# Changing a minibinder against a nitrogen regulatory protein

The target is a nitrogen regulatory protein from Gammaproteobacteria.

Target sequence: MLIAALLVNADNISFHDEATSKKRVIENLSRMLAANTSAATAEKIFQVLLERERLGSTGLGKGVAIPHARVPDLTHTVAAMLTLETPIDFESADSKPIDIAFGLLVPEDDTEHHLQHLSRLVTLFRDEDICSRIRQASSADAIFELLLSIDEE

Starting binder sequence: SEEEGGEEGEERRRKRREEAELHRQLSRRFARAAKRVAALIRDPESENGRLFRRILRLFQEAARRGDNEGMIMLYLELTWLLLQVKREAAQ

Co-folded model of the target and the binder:
């Protein structure tokens, strides 16, 4: 699965987002995700993402989290991403704060693609070189172009 | 084969320690979530019960290999299963 293809374009990347807490990160991702689907409101997306997060942090370690949920009536996967200038606590297993969050909503009936998406996201965002390049980018467009170049490999 | 001094050797030892700590924390978090799932599954031969056993086996295999990425993946799957069994129990 291609990561830049899931984001579609740089409008789904919030560069240097103003969120200062775990709840605000999830809320901001929910608004961006809602802009890309009619299956659920931002409020509903926030509820399902937070419910999932409360059962166990989606922090991958090394400063990255991937808030995610399955959504009824969703017909295709939607994604949104943000970066933070000031890292925040996300209760990650390595106890490191996060500065990159990638939000993902998947159709409830799509178990095979869900696993593929999660596997690729974990591999990508556990790569320290890729995350360093994301952190060094100067704009949402630069982040999107980086991800697009990785998709084309 | 012992690691000799220098900054490169120190960096390699530090990264090893960090990955080992992550392994321990993932194992603890997985165990806690697995206990909660086990308490909510009434029929171990149900679809959720079979999935739970598969996740347990695969996590144990990843942990034995020191495969932190695989452990993360299976922990995420387990917490998703926990959400499903909690929702079913509430119905």
């Amino acid at each position: 699965m291609l990561i830049a293809a899931l984001l579609v374009n740089a409008d789904n990347i919030s560069f240097h987002d103003e969120a200062t807490s775990k709840k605000r990160v999830i809320e901001n991702l929910s608004r961006m995700l809602a802009a890309n689907t009619s299956a659920a409101t931002a409020e509903k997306i926030f509820q399902v993402l937070l419910e999932r997060e409360r059962l166990g942090s989606t922090g991958l370690g090394k400063g990255v989290a991937i808030p995610h949920a399955r959504v009824p009536d969703l017909t295709h996967t939607v994604a949104a991403m943000l970066t933070l200038e000031t890292p925040i606590d996300f209760e990650s297993a390595d106890s490191k704060p996060i500065d990159i969050a990638f939000g993902l909503l998947v159709p409830e009936d799509d178990t095979e693609h869900h696993l593929q998406h999660l596997s690729r996201l974990v591999t990508l965002f556990r790569d320290e070189d890729i995350c360093s390049r994301i952190r060094q980018a100067s704009s949402a467009d630069a982040i999107f172009e980086l991800l697009l170049s990785i998709d084309e490999e | 084969s012992e690691e000799e001094g220098g900054e490169e050797g120190e960096e390699r030892r530090r990264k090893r320690r960090e990955e080992a700590e992550l392994h321990r924390q993932l194992s603890r978090r997985f165990a806690r979530a697995a206990k909660r799932v086990a308490a909510l599954i009434r029929d171990p031969e149900s679809e959720n019960g079979r999935l739970f056993r598969r996740i347990l086996r695969l996590f144990q295999e990843a942990a034995r290999r020191g495969d932190n990425e695989g452990m993360i993946m299976l922990y995420l799957e387990l917490t998703w299963l926990l959400l499903q069994v909690k929702r079913e129990a509430a119905q």

All structures and binding effects described here are computed, not measured.

## 1. Gln25Phe

Gln25Phe in the binder is predicted to impair binding greatly relative to the starting design. Gln25, in helix 1, rests against Ala93 in a target loop. With phenylalanine there, the binder cannot be placed reliably on the target. A rigid, nonpolar ring may be a poor substitute for a flexible, polar side chain beside this loop. The starting design remains the running best.

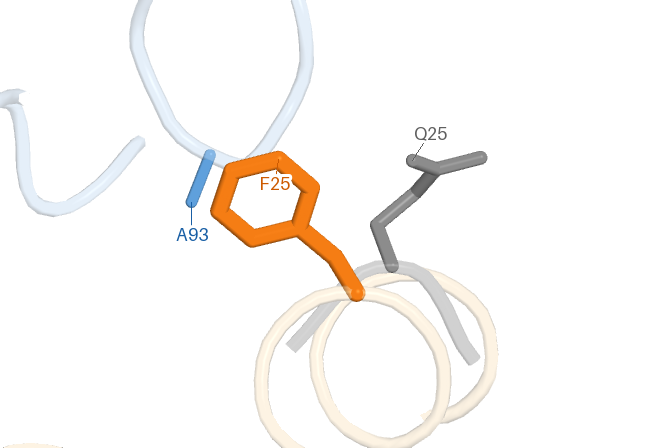
Gln25Phe beside target Ala93, with the old side chain in gray, the new one in orange and the target in blue. Throughout, dashed lines are the polar contacts of just the one model drawn; some don't hold up in repeat predictions, and the text doesn't count them.

## 2. Gln25Arg

Gln25Arg seems to hurt predicted binding. In place of glutamine's packing, arginine forms hydrogen bonds to the backbone of target Ala93 and Asp94, and to target Ser95. These contacts look favorable and do not explain the decline, a reminder that added hydrogen bonds need not improve a design. Gln25 stays.

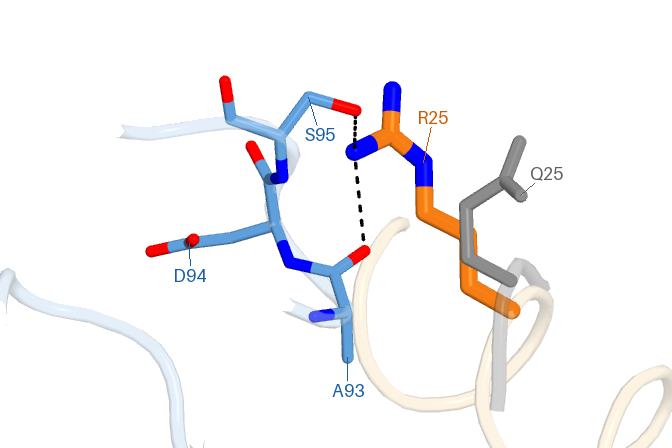
Gln25Arg with target Ala93, Asp94 and Ser95.

## 3. Glu18Arg/Glu77Phe

According to the prediction, the Glu18Arg/Glu77Phe mutant binds worse than the running best. Glu18, in binder helix 1, forms a salt bridge with target Lys96, while Glu77, in helix 3, lies against target Leu115. The mutant's position on the target is uncertain. Arginine would put a positive charge near the lysine and phenylalanine would add bulk, but their effects cannot be separated. Neither is kept.

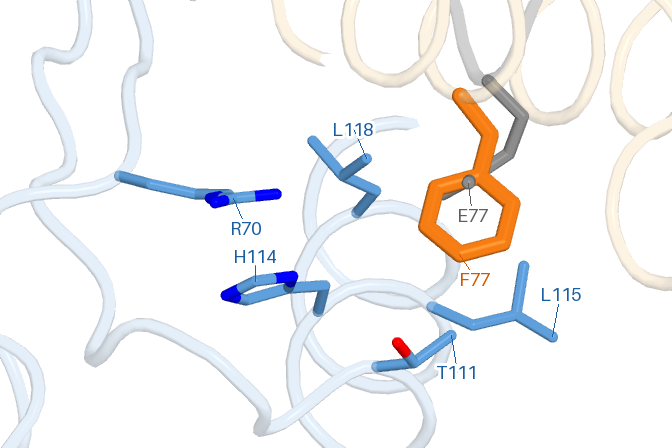
Glu77Phe with target Arg70, Thr111, His114, Leu115 and Leu118.

## 4. Thr79Gln

For predicted binding, Thr79Gln is probably a wash. Thr79, in binder helix 3, hydrogen-bonds to target Arg52. Glutamine preserves that bond, packs against target Arg52 and Gly56, and bonds to the glycine's backbone. Elsewhere, binder Arg14 comes close to target Lys96, and repulsion between them may offset the gains. Threonine is retained.

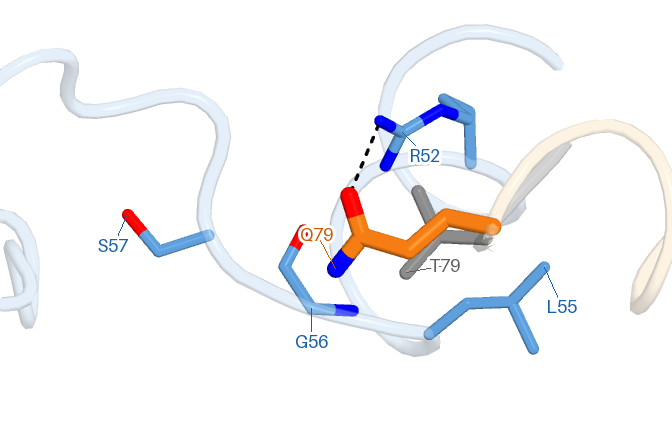
Thr79Gln with target Arg52, Leu55, Gly56 and Ser57.

## 5. Leu76Ile/Glu77Asp

Leu76Ile/Glu77Asp seems to hurt modelled binding severely. Leu76, in binder helix 3, lightly brushes a target patch that includes Leu60, Ile66 and His68, and its neighbor Glu77 meets target Leu115. No dependable arrangement emerges for the mutant. Isoleucine and aspartate both favor helices less than the residues they replace, so either could unsettle this segment. Both are dropped.

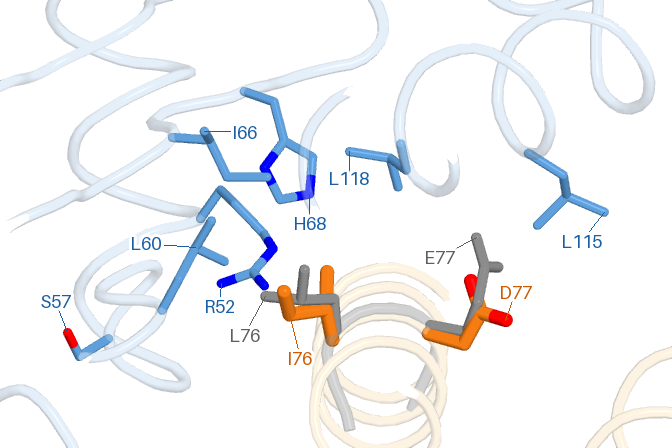
Leu76Ile/Glu77Asp laid onto the earlier design's pose, near target residues including Leu60, Ile66, His68 and Leu115.

## 6. Leu82Phe

The Leu82Phe mutant is predicted to bind worse than the running best. Either side chain at this helix 3 position packs against target Leu55. With phenylalanine, however, binder Lys86 loses contact with that leucine, and binder Arg87 loses its salt bridge to target Glu51. The larger ring may push the end of the helix away. Leu82 stays.

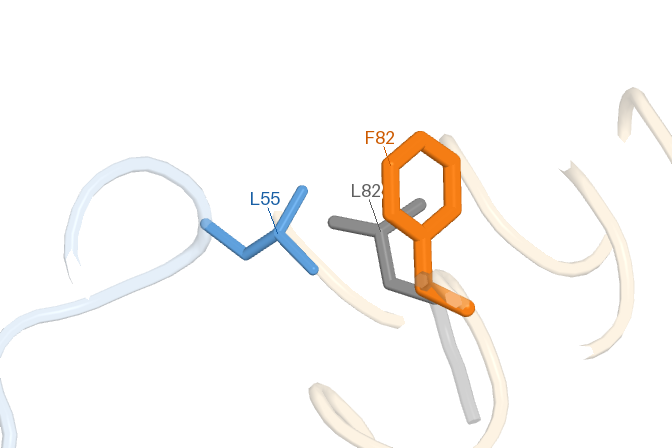
Leu82Phe beside target Leu55.

## 7. Glu77His

Glu77His probably impairs binding, by the prediction. Histidine still touches target Leu115, as glutamate does, but binder Met73, a helical turn away, no longer packs against target Leu118. The cost may lie in this disturbed packing or in the missing negative charge. The change is not kept.

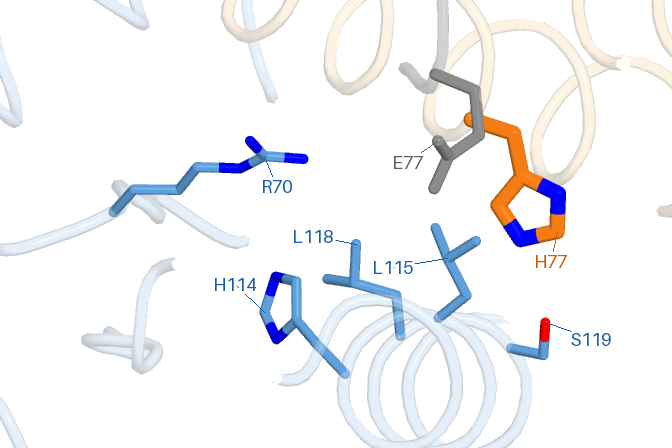
Glu77His with target Arg70, His114, Leu115, Leu118 and Ser119.

## 8. Asn48Ser

Asn48Ser seems to help predicted binding. Position 48 lies in binder helix 2, where neither residue makes a lasting contact with the target. Elsewhere, binder Arg29 loses its hydrogen bond to the backbone of target Ser92, and binder Lys86 leaves target Leu55. The contacts do not account for the gain, though an effect on the binder's own fold is possible. This mutant becomes the running best.

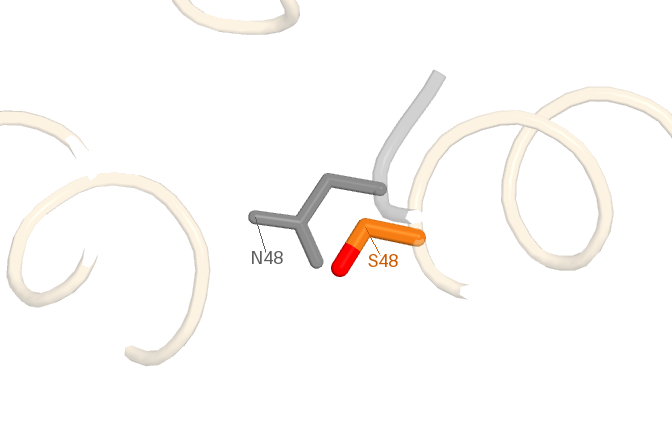
Asn48Ser, with no target residue close enough to be drawn.

## 9. Gln25Tyr/Tyr75Thr

According to the prediction, the Gln25Tyr/Tyr75Thr mutant binds far worse than the running best. Binder Tyr25 keeps the contact with target Ala93. In binder helix 3, Tyr75 grazes target Leu55, Gly56 and Ser57, whereas threonine makes no consistent contact.

Helix 1 also rearranges its contacts. Binder Glu18 loses target Lys96, binder Leu22 loses target Asp94, and binder Arg29 moves from target Glu91 to Gly56 and Ser57, near the target's like-charged Arg52. This suggests a shifted helix, for which either change could be responsible. Both are discarded.

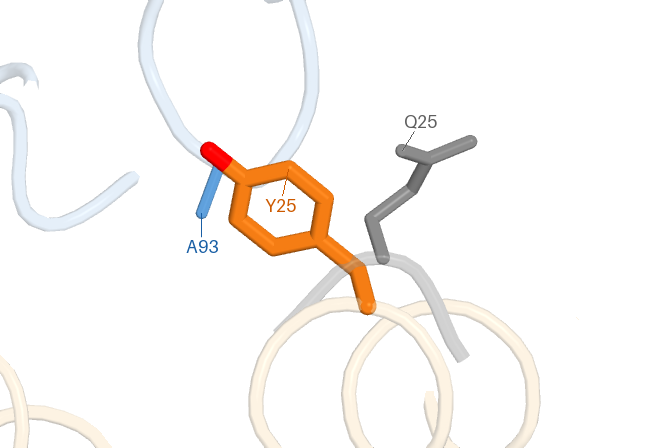
Gln25Tyr beside target Ala93.

## 10. Leu76Pro

Leu76Pro is expected to impair binding greatly. In the running best, binder Leu76 packs against target Thr58, Ile66 and His68, but the mutant has no well-defined placement. Proline lacks both leucine's reach and the backbone NH that a helix needs, so it probably removes packing while distorting helix 3. Leu76 stays.

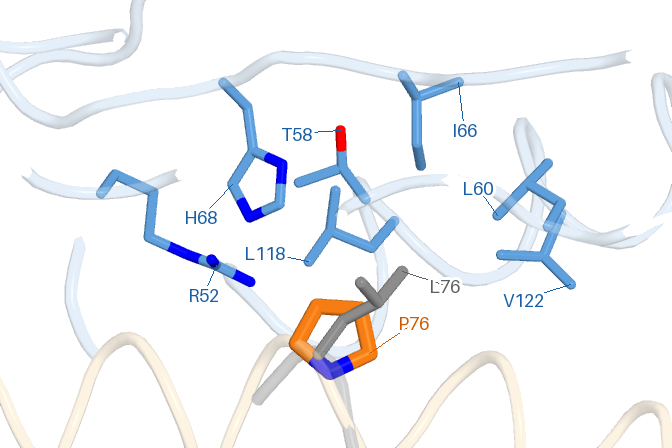
Leu76Pro laid onto the earlier design's pose, near target residues including Thr58, Ile66 and His68.

## 11. Glu18Gln

Glu18Gln seems to hurt computed binding badly. The salt bridge to target Lys96 dwindles to a glancing contact, and binder Met73 loses its packing against target Leu115. Glutamine has nearly the shape of glutamate without its charge, which suggests that the charge is what matters here. Glu18 is retained.

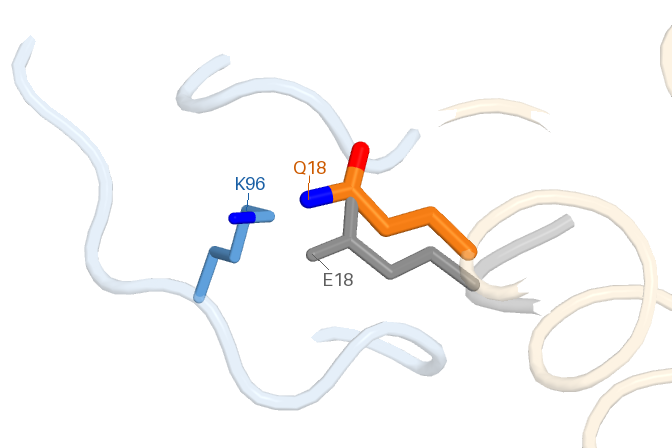
Glu18Gln beside target Lys96.

## 12. Leu76Ser/Glu77Met

The Leu76Ser/Glu77Met mutant is predicted to bind far worse than the running best. The original pair covers target Thr58, Ile66, His68 and Leu115, and the mutant yields no trustworthy complex. Small, polar serine is unlikely to replace leucine's packing, although methionine may share the blame. Neither change is carried forward.

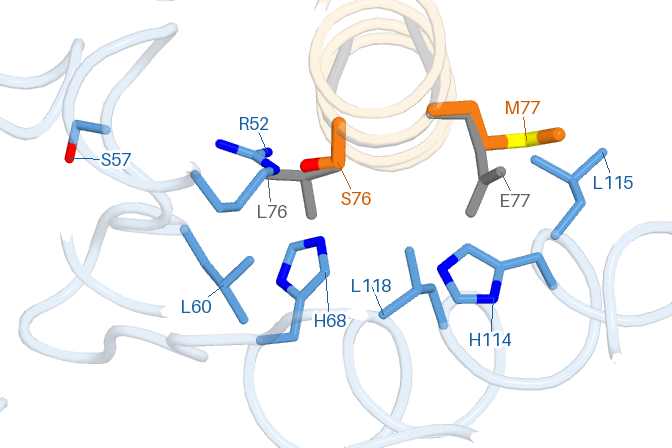
Leu76Ser/Glu77Met laid onto the earlier design's pose, near target residues including Leu60, His68, Leu115 and Leu118.

## 13. Met73Leu

Met73Leu is a probable improvement in modelled binding. In the running best, Met73 in helix 3 lies against Leu115 and Ser119 of a target helix. Leucine keeps the serine contact and exchanges target Leu115 for Leu118. Being hydrophobic but less flexible than methionine, it may settle on this surface at a smaller entropic cost. Met73Leu joins Asn48Ser in the running best.

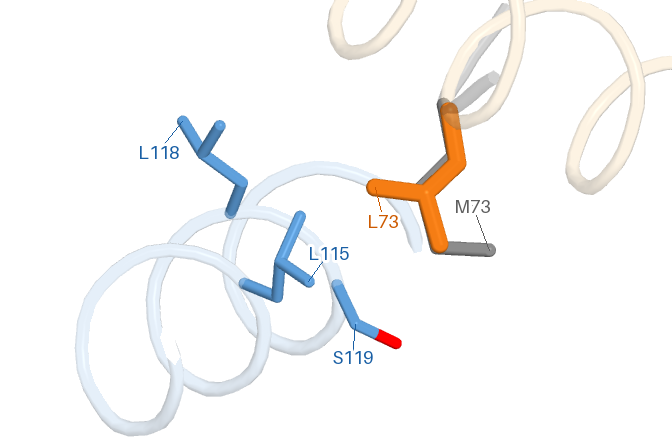
Met73Leu with target Leu115, Leu118 and Ser119.

## 14. Gln25Leu

Gln25Leu seems to weaken predicted binding sharply. Glutamine rests on target Ala93, whereas the leucine mutant cannot be positioned with confidence. Together with Gln25Phe, this suggests that a purely hydrophobic side chain is unsuitable here, even against an alanine. The change is dropped.

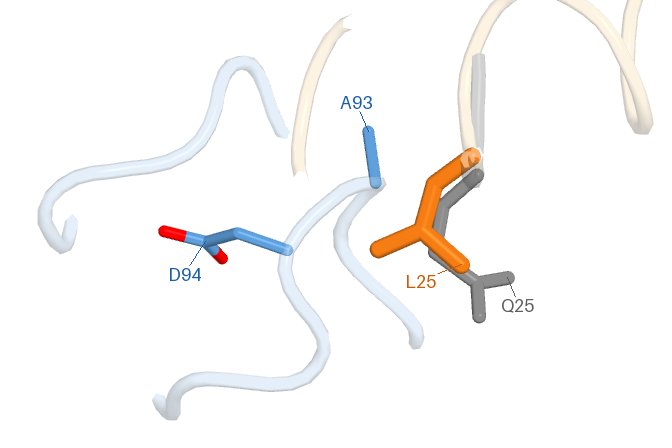
Gln25Leu with target Ala93 and Asp94.

## 15. Leu22Pro

According to the prediction, the Leu22Pro mutant binds far worse than the running best. Binder Leu22 packs against target Ala93 and Asp94, and the mutant finds no reliable fit. Proline probably disrupts helix 1 in the middle of the stretch that meets this target loop. It is not kept.

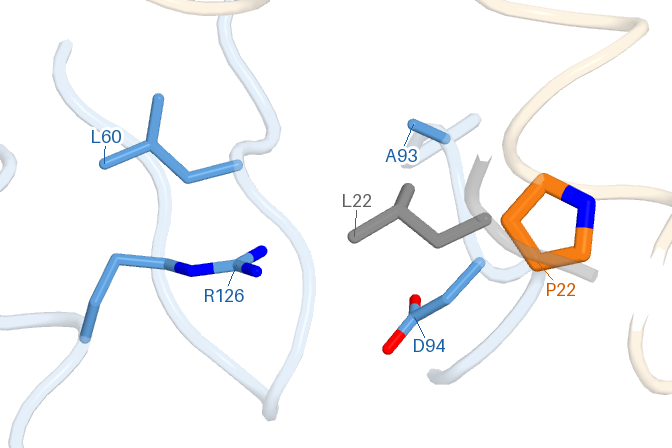
Leu22Pro with target Leu60, Ala93, Asp94 and Arg126.

## 16. Leu22Phe/Gln25Glu

Leu22Phe/Gln25Glu probably improves binding, as computed. Binder Phe22 retains target Ala93 and Asp94 and also reaches target Leu60, while binder Glu25 still rests on the alanine. Binder Glu69 gains a hydrogen bond to target Thr123 and binder Leu76 gains packing against target His68, though binder Leu26 leaves target Ala93.

The ring may extend the hydrophobic interface while glutamate keeps position 25 polar, but neither change is tested alone. Both enter the running best.

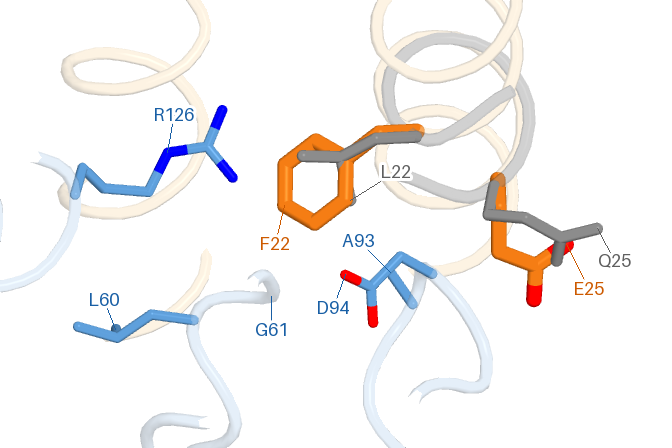
Leu22Phe/Gln25Glu with target Leu60, Gly61, Ala93, Asp94 and Arg126.

## 17. Arg29His/Thr79Tyr

Arg29His/Thr79Tyr seems to hurt predicted binding severely. In binder helix 1, histidine keeps arginine's packing against target Ala93 but loses its hydrogen bond to the backbone of target Glu91. Binder Thr79 by now only skims target Arg52, Leu55 and Gly56, and tyrosine packs against them more fully. Binder Glu69 also loses its bond to target Thr123. Histidine's shorter reach, tyrosine's bulk or both may be at fault, and neither change is kept.

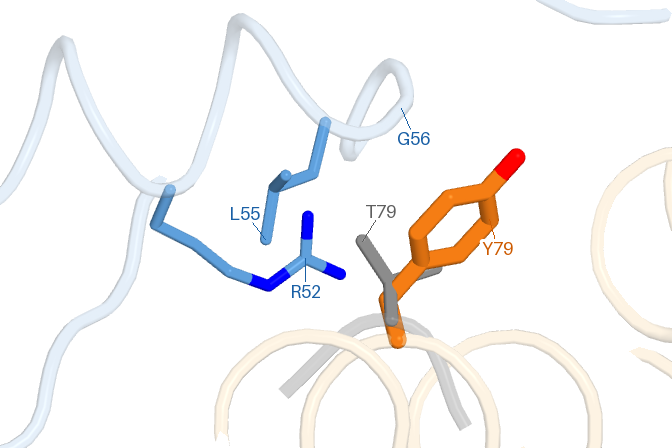
Thr79Tyr with target Arg52, Leu55 and Gly56.

## 18. Arg29His/Glu77Ala

The Arg29His/Glu77Ala mutant is predicted to bind far worse than the running best. Beforehand, binder Arg29 bonds to the backbone of target Glu91, while binder Glu77 no longer has a persistent target contact. The mutant's placement is too uncertain to give contacts. A second large decline involving His29 casts suspicion on it, but alanine may also contribute. Both changes are discarded.

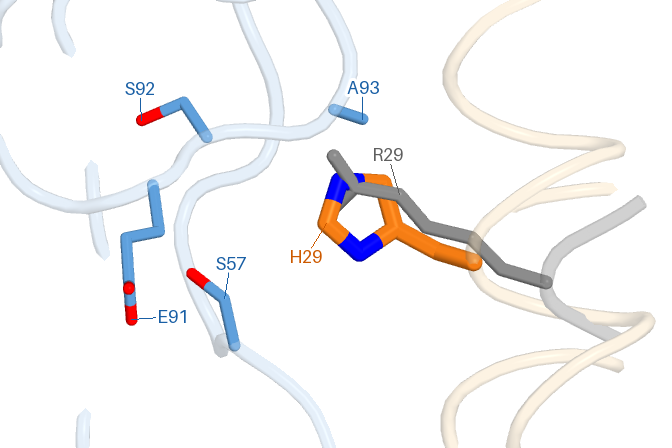
Arg29His with target Ser57, Glu91, Ser92 and Ala93.

## The final design

The best design overall is Leu22Phe/Gln25Glu/Asn48Ser/Met73Leu. It is predicted to bind far better than the starting design, and its interface is modelled with confidence.

Final binder sequence: SEEEGGEEGEERRRKRREEAEFHRELSRRFARAAKRVAALIRDPESESGRLFRRILRLFQEAARRGDNEGMILLYLELTWLLLQVKREAAQ

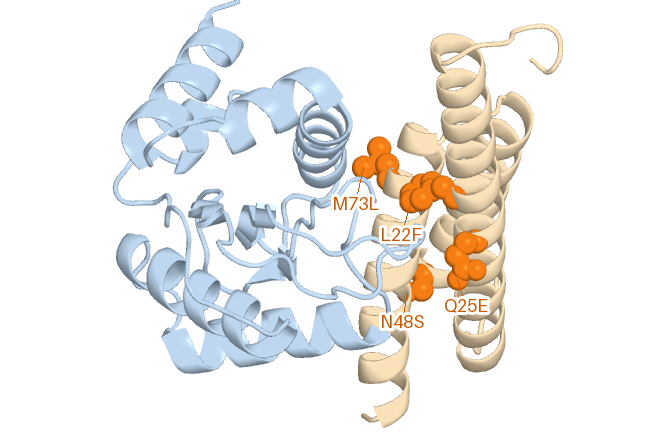
The whole final complex, with the target in pale blue, the binder in pale orange and the side chains that differ from the start as orange spheres.

## What this target wants from a binder

The predictions favor a broad hydrophobic face on binder helix 3. Binder Ile72 and Leu73 together cover target Leu60, Leu118 and Val122, and binder Leu76 meets target Thr58, Ile66 and His68. Farther along, binder Trp80 lies against target Arg52, Ala69 and Arg70, while binder Leu82 and Leu83 meet target Leu55. Leucine is preferred to methionine at 73 and to phenylalanine at 82. The roles of positions 72, 80 and 83 rest on modelled contacts alone.

On binder helix 1, the favored pairing is Phe22, reaching target Leu60, with Glu25, a polar residue of moderate size. The predictions also favor a negative charge at binder position 18, opposite target Lys96, and probably arginine at 29, reaching the backbone of target Glu91. Further salt bridges, not tested directly, join binder Glu19 to target Lys62 and Arg126, and binder Arg87 to target Glu51. Away from the interface, serine is preferred to asparagine at binder position 48.

In the binder, the predictions argue against proline at 22 or 76, against neutralizing Glu18, and against phenylalanine, leucine or arginine at 25. Every mutant that alters Leu76 or Glu77 also fares worse, although most carry two changes. Extra contacts at one position are a poor guide by themselves, so each change is best judged by what happens across the whole interface.